# Reading a nanobody interface on a DUF6894 protein

The surface this nanobody covers combines hydrophobic side chains from strands and a helix with loops rich in aspartate and glutamate. It belongs to a DUF6894 domain-containing protein from Methylobacterium nodulans. Every structure here is computed, and every gain, loss or tie is an estimate rather than a measurement.

Target sequence: MTDHIGRPFRAGPVMRTVGSSVAQRFYFDLTDGFTTIRDNEGVEAEDLADAVKQAEAALEEMRAAGELADFEEGWRLVIRTGADANLATIPIV

Starting nanobody, the first lead: QVQLVESGGGLVQAGGSLRLSCAASGRTMGIIAMGWFRQAPGKEREFVAAIRLPGESTYYADSVKGRFTISRDNAKNTVYLQMNSLKPEDTAVYYCAASKSRKGDVPVPSEYNYWGQGTQVTVSS

Here is the predicted structure of the unmutated complex.
Amino acid sequence: MTDHIGRPFRAGPVMRTVGSSVAQRFYFDLTDGFTTIRDNEGVEAEDLADAVKQAEAALEEMRAAGELADFEEGWRLVIRTGADANLATIPIV
Amino acid sequence: QVQLVESGGGLVQAGGSLRLSCAASGRTMGIIAMGWFRQAPGKEREFVAAIRLPGESTYYADSVKGRFTISRDNAKNTVYLQMNSLKPEDTAVYYCAASKSRKGDVPVPSEYNYWGQGTQVTVSS
């Protein structure tokens, strides 16, 4: 189960301090594939899973405030880092 | 939930220049327009200039065209209003505004969801 070296991608003992913040900055762009509203501020998150939770919370807050009413089908939130690679997509409608 | 903070106002002689800044913070996701309105004592708040996303289209009131330039810093949620050839008639409190309304009309104040507290611009003759 545990290898002799604490390699970061094996299911072995955690060799690093719990709660160490190596926060990354993720950006939540809104797009329908033709039009993109680029997020210039972003959020700090520990990893992609945390970024997804934050994006879902942000969408729910926008929905509750009525700020998503103008969006048609096909609009989505795209999560990226500073590079433009699409890491996750969350439908808005 | 969006905070807008204006800066750069002050006293300037006619013919002079000022540059206003507006920094947006908080829940800025979905902001599709940022702009400037102004209000002189005893007058209605009036549109000055705005940038609308995507494409960064710019819009100006006729009274400021050719003298004022609005711009945006893509690396920051900040817009600027460069005001040149200032006249005493430009004296007003300048308010930054932001909208998340995709279909709203740009010069209409009710289409802007968030407002700054304003910065005073005074142009003396």
């Amino acid at each position: 189960m545990t290898d002799h070296i604490g390699r970061p991608f094996r299911a072995g003992p955690v060799m690093r301090t719990v709660g160490s913040s190596v926060a990354q900055r993720f950006y939540f762009d809104l797009t329908d594939g033709f039009t993109t509203i680029r997020d210039n501020e972003g959020v700090e998150a520990e990893d992609l899973a945390d970024a997804v939770k934050q994006a879902e919370a942000a969408l729910e807050e926008m929905r509750a405030a009525g700020e998503l009413a103008d969006f048609e089908e096909g609009w989505r939130l795209v999560i990226r880092t500073g590079a433009d690679a699409n890491l996750a997509t969350i439908p808005i409608v | 939930q969006v905070q807008l903070v204006e800066s750069g106002g002050g006293l300037v002689q006619a013919g002079g220049s000022l540059r206003l800044s507006c920094a947006a913070s908080g829940r800025t996701m979905g902001i599709i327009a940022m702009g400037w309105f102004r209000q002189a004592p005893g007058k209605e708040r009036e549109f000055v200039a705005a940038i609308r996303l995507p494409g960064e289209s710019t819009y100006y009131a006729d009274s400021v065209k050719g003298r004022f330039t609005i711009s945006r810093d893509n690396a920051k949620n900040t817009v600027y209003l460069q005001m040149n050839s200032l006249k005493p008639e430009d004296t007003a409190v300048y308010y930054c505004a932001a909208s998340k309304s995709r279909k709203g009309d740009v010069p209409v104040p009710s289409e802007y969801n968030y407002w700054g507290q304003g910065t005073q611009v005074t142009v003396s003759s």

Numbering runs sequentially along each chain, without an antibody numbering scheme.

## Design 1: P107D

The binder's Pro107, in CDR3, has no steady contact with the target. Changing it to aspartate is predicted to be neutral, and the starting design remains the current lead. The variant has no reliable pose, so its contacts are unknown.

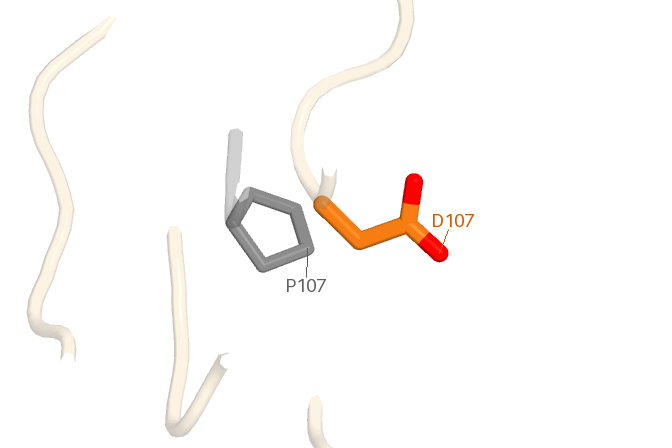
P107D, with no target residue near enough to draw; close-ups show old side chains in gray, new ones in orange and target residues in blue. Only one of the repeated predictions is pictured each time, with dashes for its possible hydrogen bonds; the text follows the consensus of the predictions, so the two can differ.

## Design 2: G26L and T28L

In CDR1, Gly26 makes no lasting contact, while Thr28 hydrogen-bonds to the target's Glu41. With leucine at both, predicted affinity is lower, and the pair is dropped. The binding geometry is uncertain. Leucine's side chain cannot make threonine's hydrogen bond, though either change could be responsible.

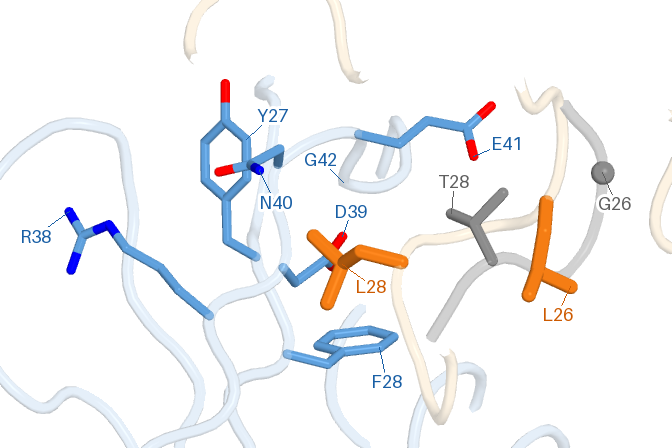
G26L and T28L laid onto the earlier pose, near target Asp39, Asn40 and Glu41.

## Design 3: M29F and I32V

CDR1's Met29 sits among the target's Phe28, Ala58, Met62 and Leu77, and its neighbour Ile32 rests on target Ile37. The changes are predicted to stabilize the complex, making this the current lead.

Phe29 keeps methionine's partners and also reaches target Leu30 and Asp39, while Val32 still meets Ile37. Elsewhere, binder Arg102 gains contact with Ile37, Arg27 stops packing against target Glu61, and Ser101 loses its hydrogen bond to target Asp70. The ring plausibly fills the hydrophobic pocket better, but this pair cannot assign credit.

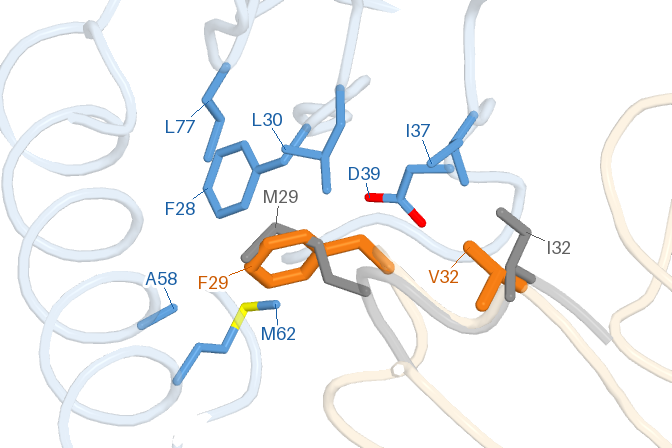
M29F and I32V with target Phe28, Leu30, Ile37, Met62 and Leu77.

## Design 4: G26E and K103L

Binder Gly26 only grazes the target's Glu41. Lys103, in CDR3, lies against target Asp70, hydrogen-bonds to it through the backbone and forms a salt bridge with Glu72. The predicted effect is strongly negative, so neither change is kept. No dependable pose emerges, but adding an acid and removing a base both seem ill suited to this acidic surface.

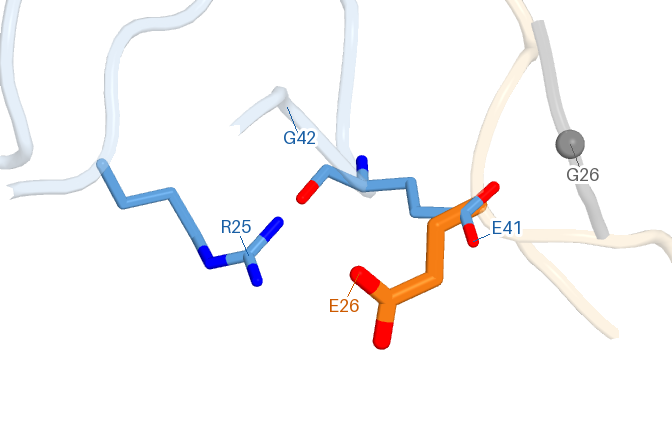
G26E laid onto the earlier pose, beside target Arg25, Glu41 and Gly42.

## Design 5: G30L and R102M

CDR1's Gly30 brushes the target's Leu30 and Ile37. CDR3's Arg102 lies against target Ile37, Phe71 and Trp75, makes backbone-mediated hydrogen bonds with Asp70 and pairs with Glu72. This design is a much poorer predicted binder and is discarded. It cannot be placed with confidence; crowding at binder position 30 and the lost charge at 102 are both possible causes.

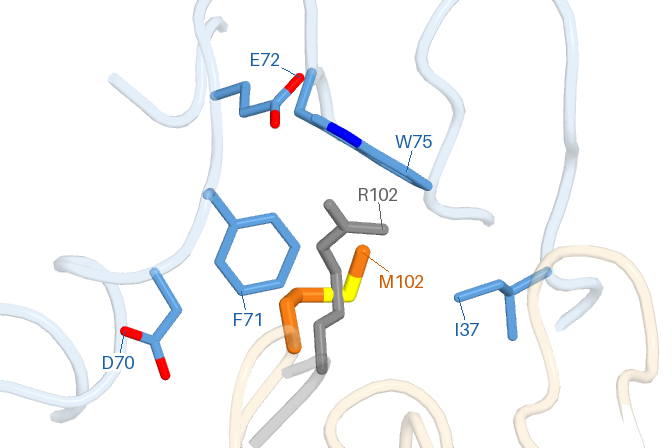
R102M with target Ile37, Asp70, Phe71, Glu72 and Trp75.

## Design 6: K103N and Y114R

In CDR3, Lys103 engages the target's Asp70 and Glu72, and Tyr114 hydrogen-bonds to its Glu67. The changes are predicted to be deleterious, and the current lead stands. The pose is unresolved, although uncharged asparagine cannot preserve the salt bridge to Glu72.

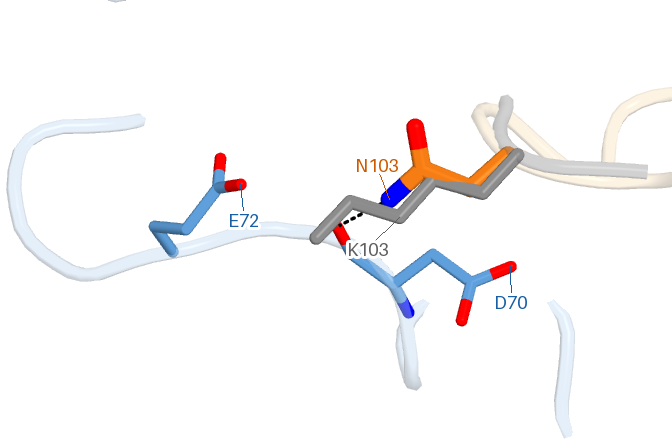
K103N beside target Asp70 and Glu72.

## Design 7: T28N and F29W

Binder Thr28 bonds to the target's Glu41, and Phe29 occupies the hydrophobic pocket. Predicted affinity falls with these changes, and both are set aside. Without a trustworthy pose, we can only suggest that tryptophan is too bulky or that asparagine bonds less well.

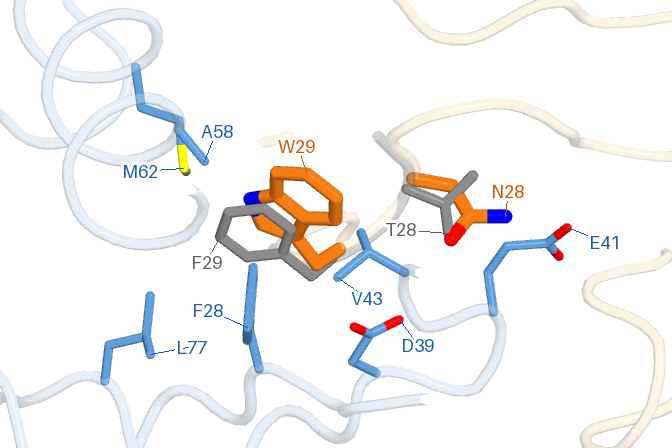
T28N and F29W with target Phe28, Glu41, Met62 and Leu77.

## Design 8: R27K and G30M

CDR1's Arg27 rests on the target's Ala58 and forms a salt bridge with Glu61, while Gly30 skims target Leu30 and Ile37. The pair is predicted to destabilize the complex severely and is not retained. No clear pose is found. Lysine preserves the charge, so suspicion leans toward replacing glycine, as in design 5.

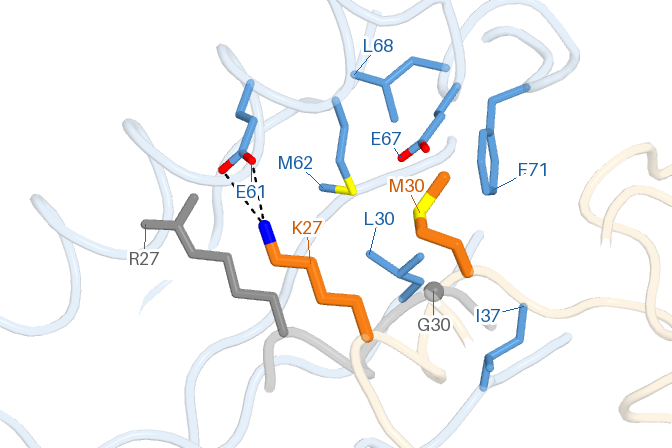
R27K and G30M with target Leu30, Ile37, Glu61 and Met62.

## Design 9: R102K and K103R

Binder Arg102 and Lys103 both pair with the target's Glu72 and contact Asp70, and Arg102 also covers Ile37, Phe71 and Trp75. Swapping them gives a poorer predicted binder, leaving the current lead in place.

Lys102 keeps the aromatic contacts but loses Ile37, Glu72 and the bond to Asp70's backbone. Arg103 keeps its salt bridge but loses its backbone hydrogen bond. Net charge is unchanged, so geometry probably matters.

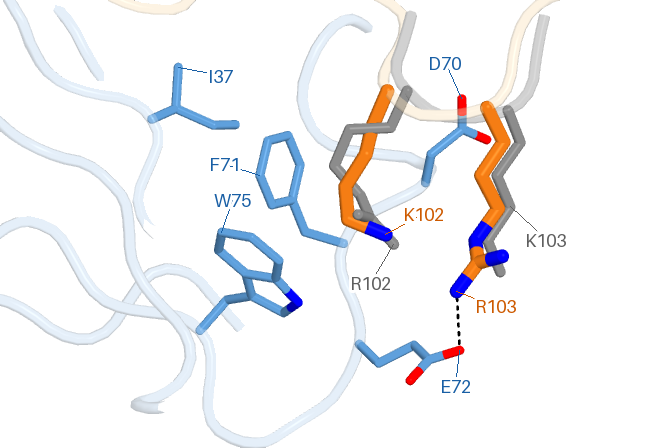
R102K and K103R with target Asp70, Phe71, Glu72 and Trp75.

## Design 10: K100R

CDR3's Lys100 lies against the target's Glu67 and forms a salt bridge with it. Arginine is predicted to be beneficial, and this design becomes the current lead.

Arg100 retains the bridge and now packs against target Met62. Binder Ser101 regains its bond to Asp70, while Arg102 leaves Ile37. Arginine's longer, flat-ended side chain may let it serve an acid and a hydrophobic neighbour together.

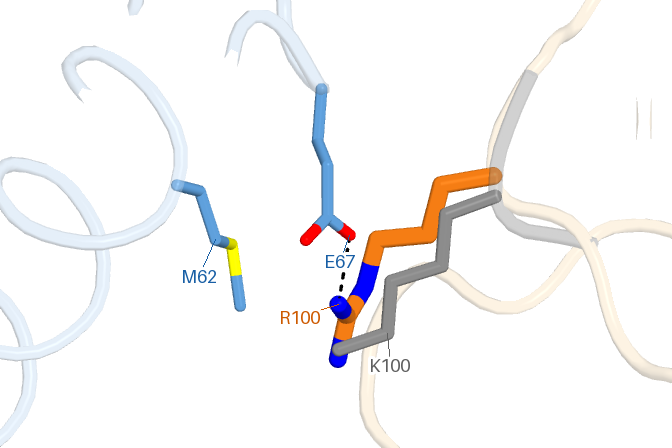
K100R with target Met62 and Glu67.

## Design 11: F29M

Binder Phe29 contacts the target's Phe28, Leu30, Asp39, Ala58, Met62 and Leu77. Restoring methionine makes predicted affinity much lower, so phenylalanine stays.

Met29 misses target Leu30 and Met62. CDR3 contacts shift too: Asn113 and Tyr114 stop packing against target Glu67, while Arg100 settles against it and Arg102 against Asp70. This single change shows that position 29 matters, probably because the ring fills the pocket more completely.

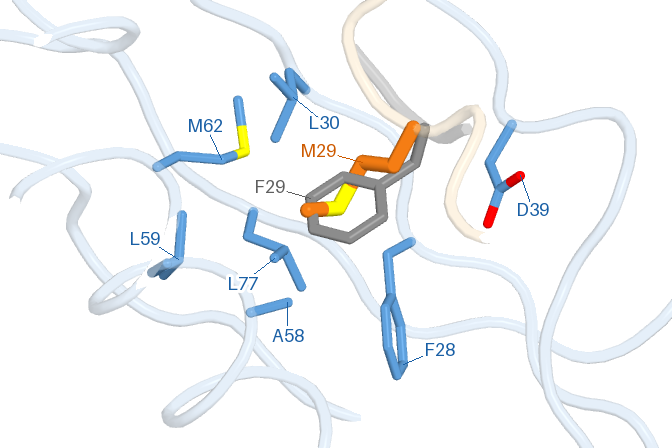
F29M among target Phe28, Leu30, Ala58, Met62 and Leu77.

## Design 12: T28R and G30S

Binder Thr28 hydrogen-bonds to the target's Glu41, and Gly30 lightly touches its Leu30 and Ile37. The pair is predicted to be highly deleterious and is left behind. Its pose is uncertain. Even small serine now accompanies a large loss, hinting that the loop needs glycine's compactness or backbone freedom, though T28R may contribute.

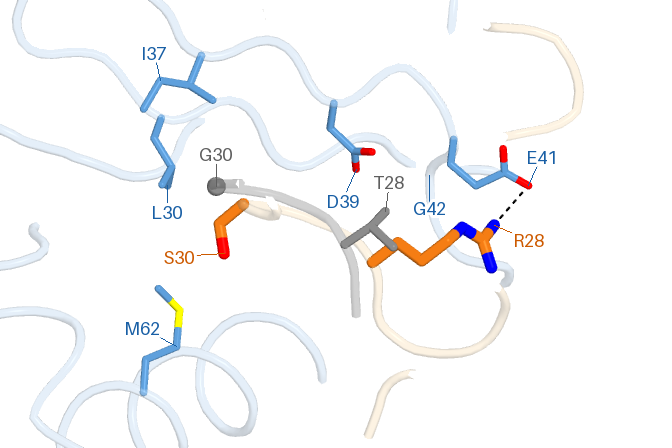
T28R and G30S with target Leu30, Ile37, Asp39 and Glu41.

## Design 13: R27K and V32I

In CDR1, Arg27 meets the target's Ala58 and Glu61, and Val32 sits on Ile37. The predicted effect is negative, and the current lead is unchanged. Lys27 preserves both of arginine's contacts, whereas Ile32 only skims Ile37. Valine may fit better, but neither change is isolated.

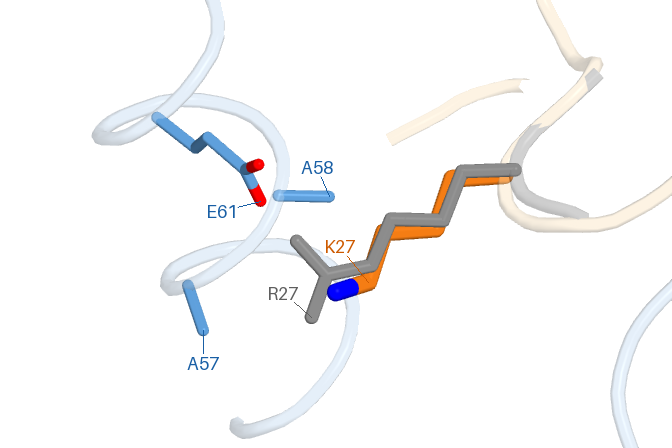
R27K beside target Ala57, Ala58 and Glu61.

## Design 14: Y114R

CDR3's Tyr114 both hydrogen-bonds to and lies against the target's Glu67. Arginine here is predicted to destabilize the complex and is not adopted.

Arg114 forms a salt bridge with Glu67, and binder Asn113 gains a hydrogen bond to it, but the ring's packing disappears. With Arg100 already pairing with that acid, another positive charge may offer less than tyrosine does.

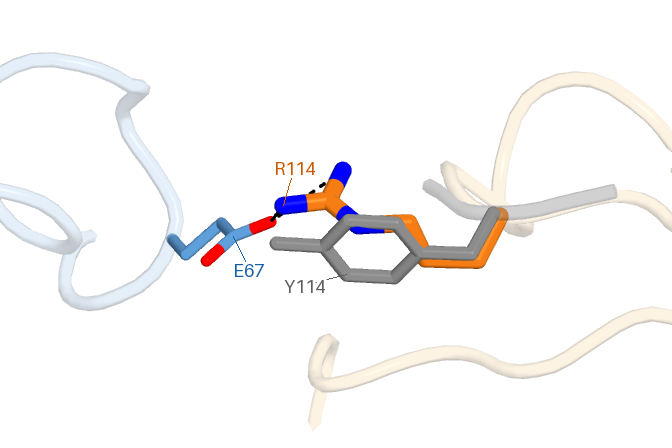
Y114R beside target Glu67.

## Design 15: S101R and P107Y

In CDR3, Ser101 hydrogen-bonds to the target's Asp70, while Pro107 has no persistent contact. Predicted affinity is higher, and both changes enter the current lead.

Arg101 makes a salt bridge with Asp70, whereas Tyr107 finds no steady partner. The new charge pair is the likelier explanation, although an indirect effect of tyrosine on the loop remains possible.

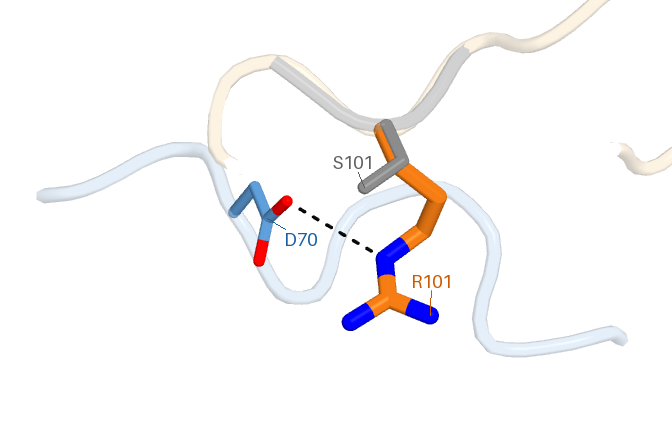
S101R beside target Asp70.

## Design 16: R102L

Binder Arg102 covers the target's Phe71 and Trp75, hydrogen-bonds with Asp70 and pairs with Glu72. Leucine is predicted to be neutral, so the current lead keeps arginine.

Leu102 preserves the aromatic packing and its own backbone bond to Asp70, but loses the salt bridge and the bond to Asp70's backbone. The charge appears dispensable in this setting, which cautions against blaming position 102 for the losses in designs 5 and 9.

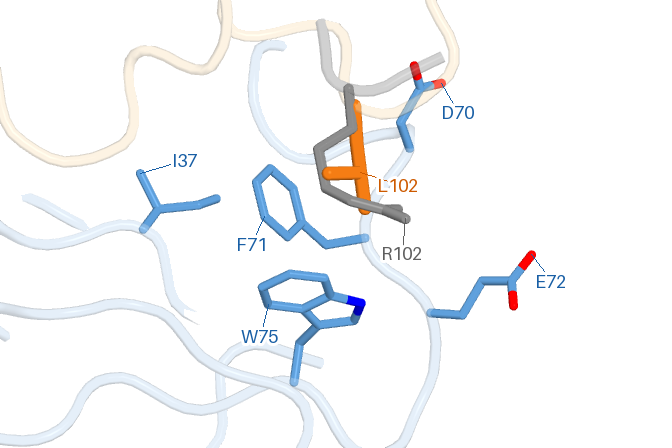
R102L with target Asp70, Phe71, Glu72 and Trp75.

## What this target wants from a binder

The best overall is design 15, carrying M29F, I32V, K100R, S101R and P107Y. It is a far better predicted binder than the start, with a moderately confident modelled interface.

Its sequence: QVQLVESGGGLVQAGGSLRLSCAASGRTFGIVAMGWFRQAPGKEREFVAAIRLPGESTYYADSVKGRFTISRDNAKNTVYLQMNSLKPEDTAVYYCAASRRRKGDVYVPSEYNYWGQGTQVTVSS

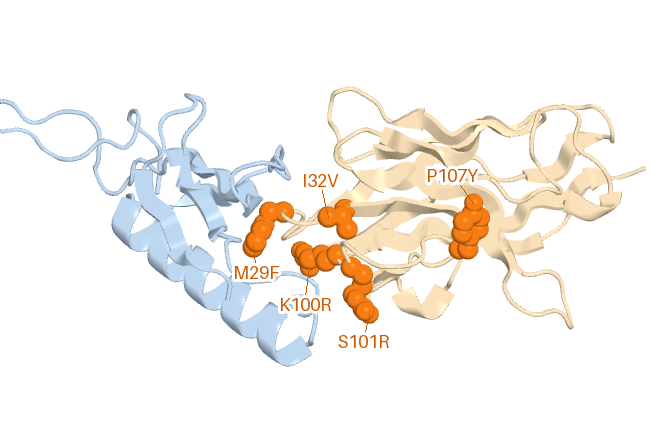
The final complex, with the target pale blue, the binder pale orange and side chains that differ from the start as orange spheres.

In CDR1, the predictions favor phenylalanine at 29, filling the pocket lined by target Phe28, Leu30, Ala58, Met62 and Leu77. Around it they favor Arg27 facing target Glu61, Thr28 bonding to Glu41, glycine at 30 and Val32 against Ile37, though these were changed only in pairs. CDR2's Pro54 rests on target Thr35 and is untested.

In CDR3, they favor basic side chains matched to the target's acids: Arg100 with Glu67, Arg101 with Asp70 and Lys103 with Glu72. Position 102 accepts arginine or leucine against target Phe71 and Trp75, and 114 prefers tyrosine to arginine.

They argue against methionine at binder position 29 and, less directly, against tryptophan there, any replacement of Gly30 or Thr28, and loss of the charge at 103. Positive charge seems to help only where the side chain also fits.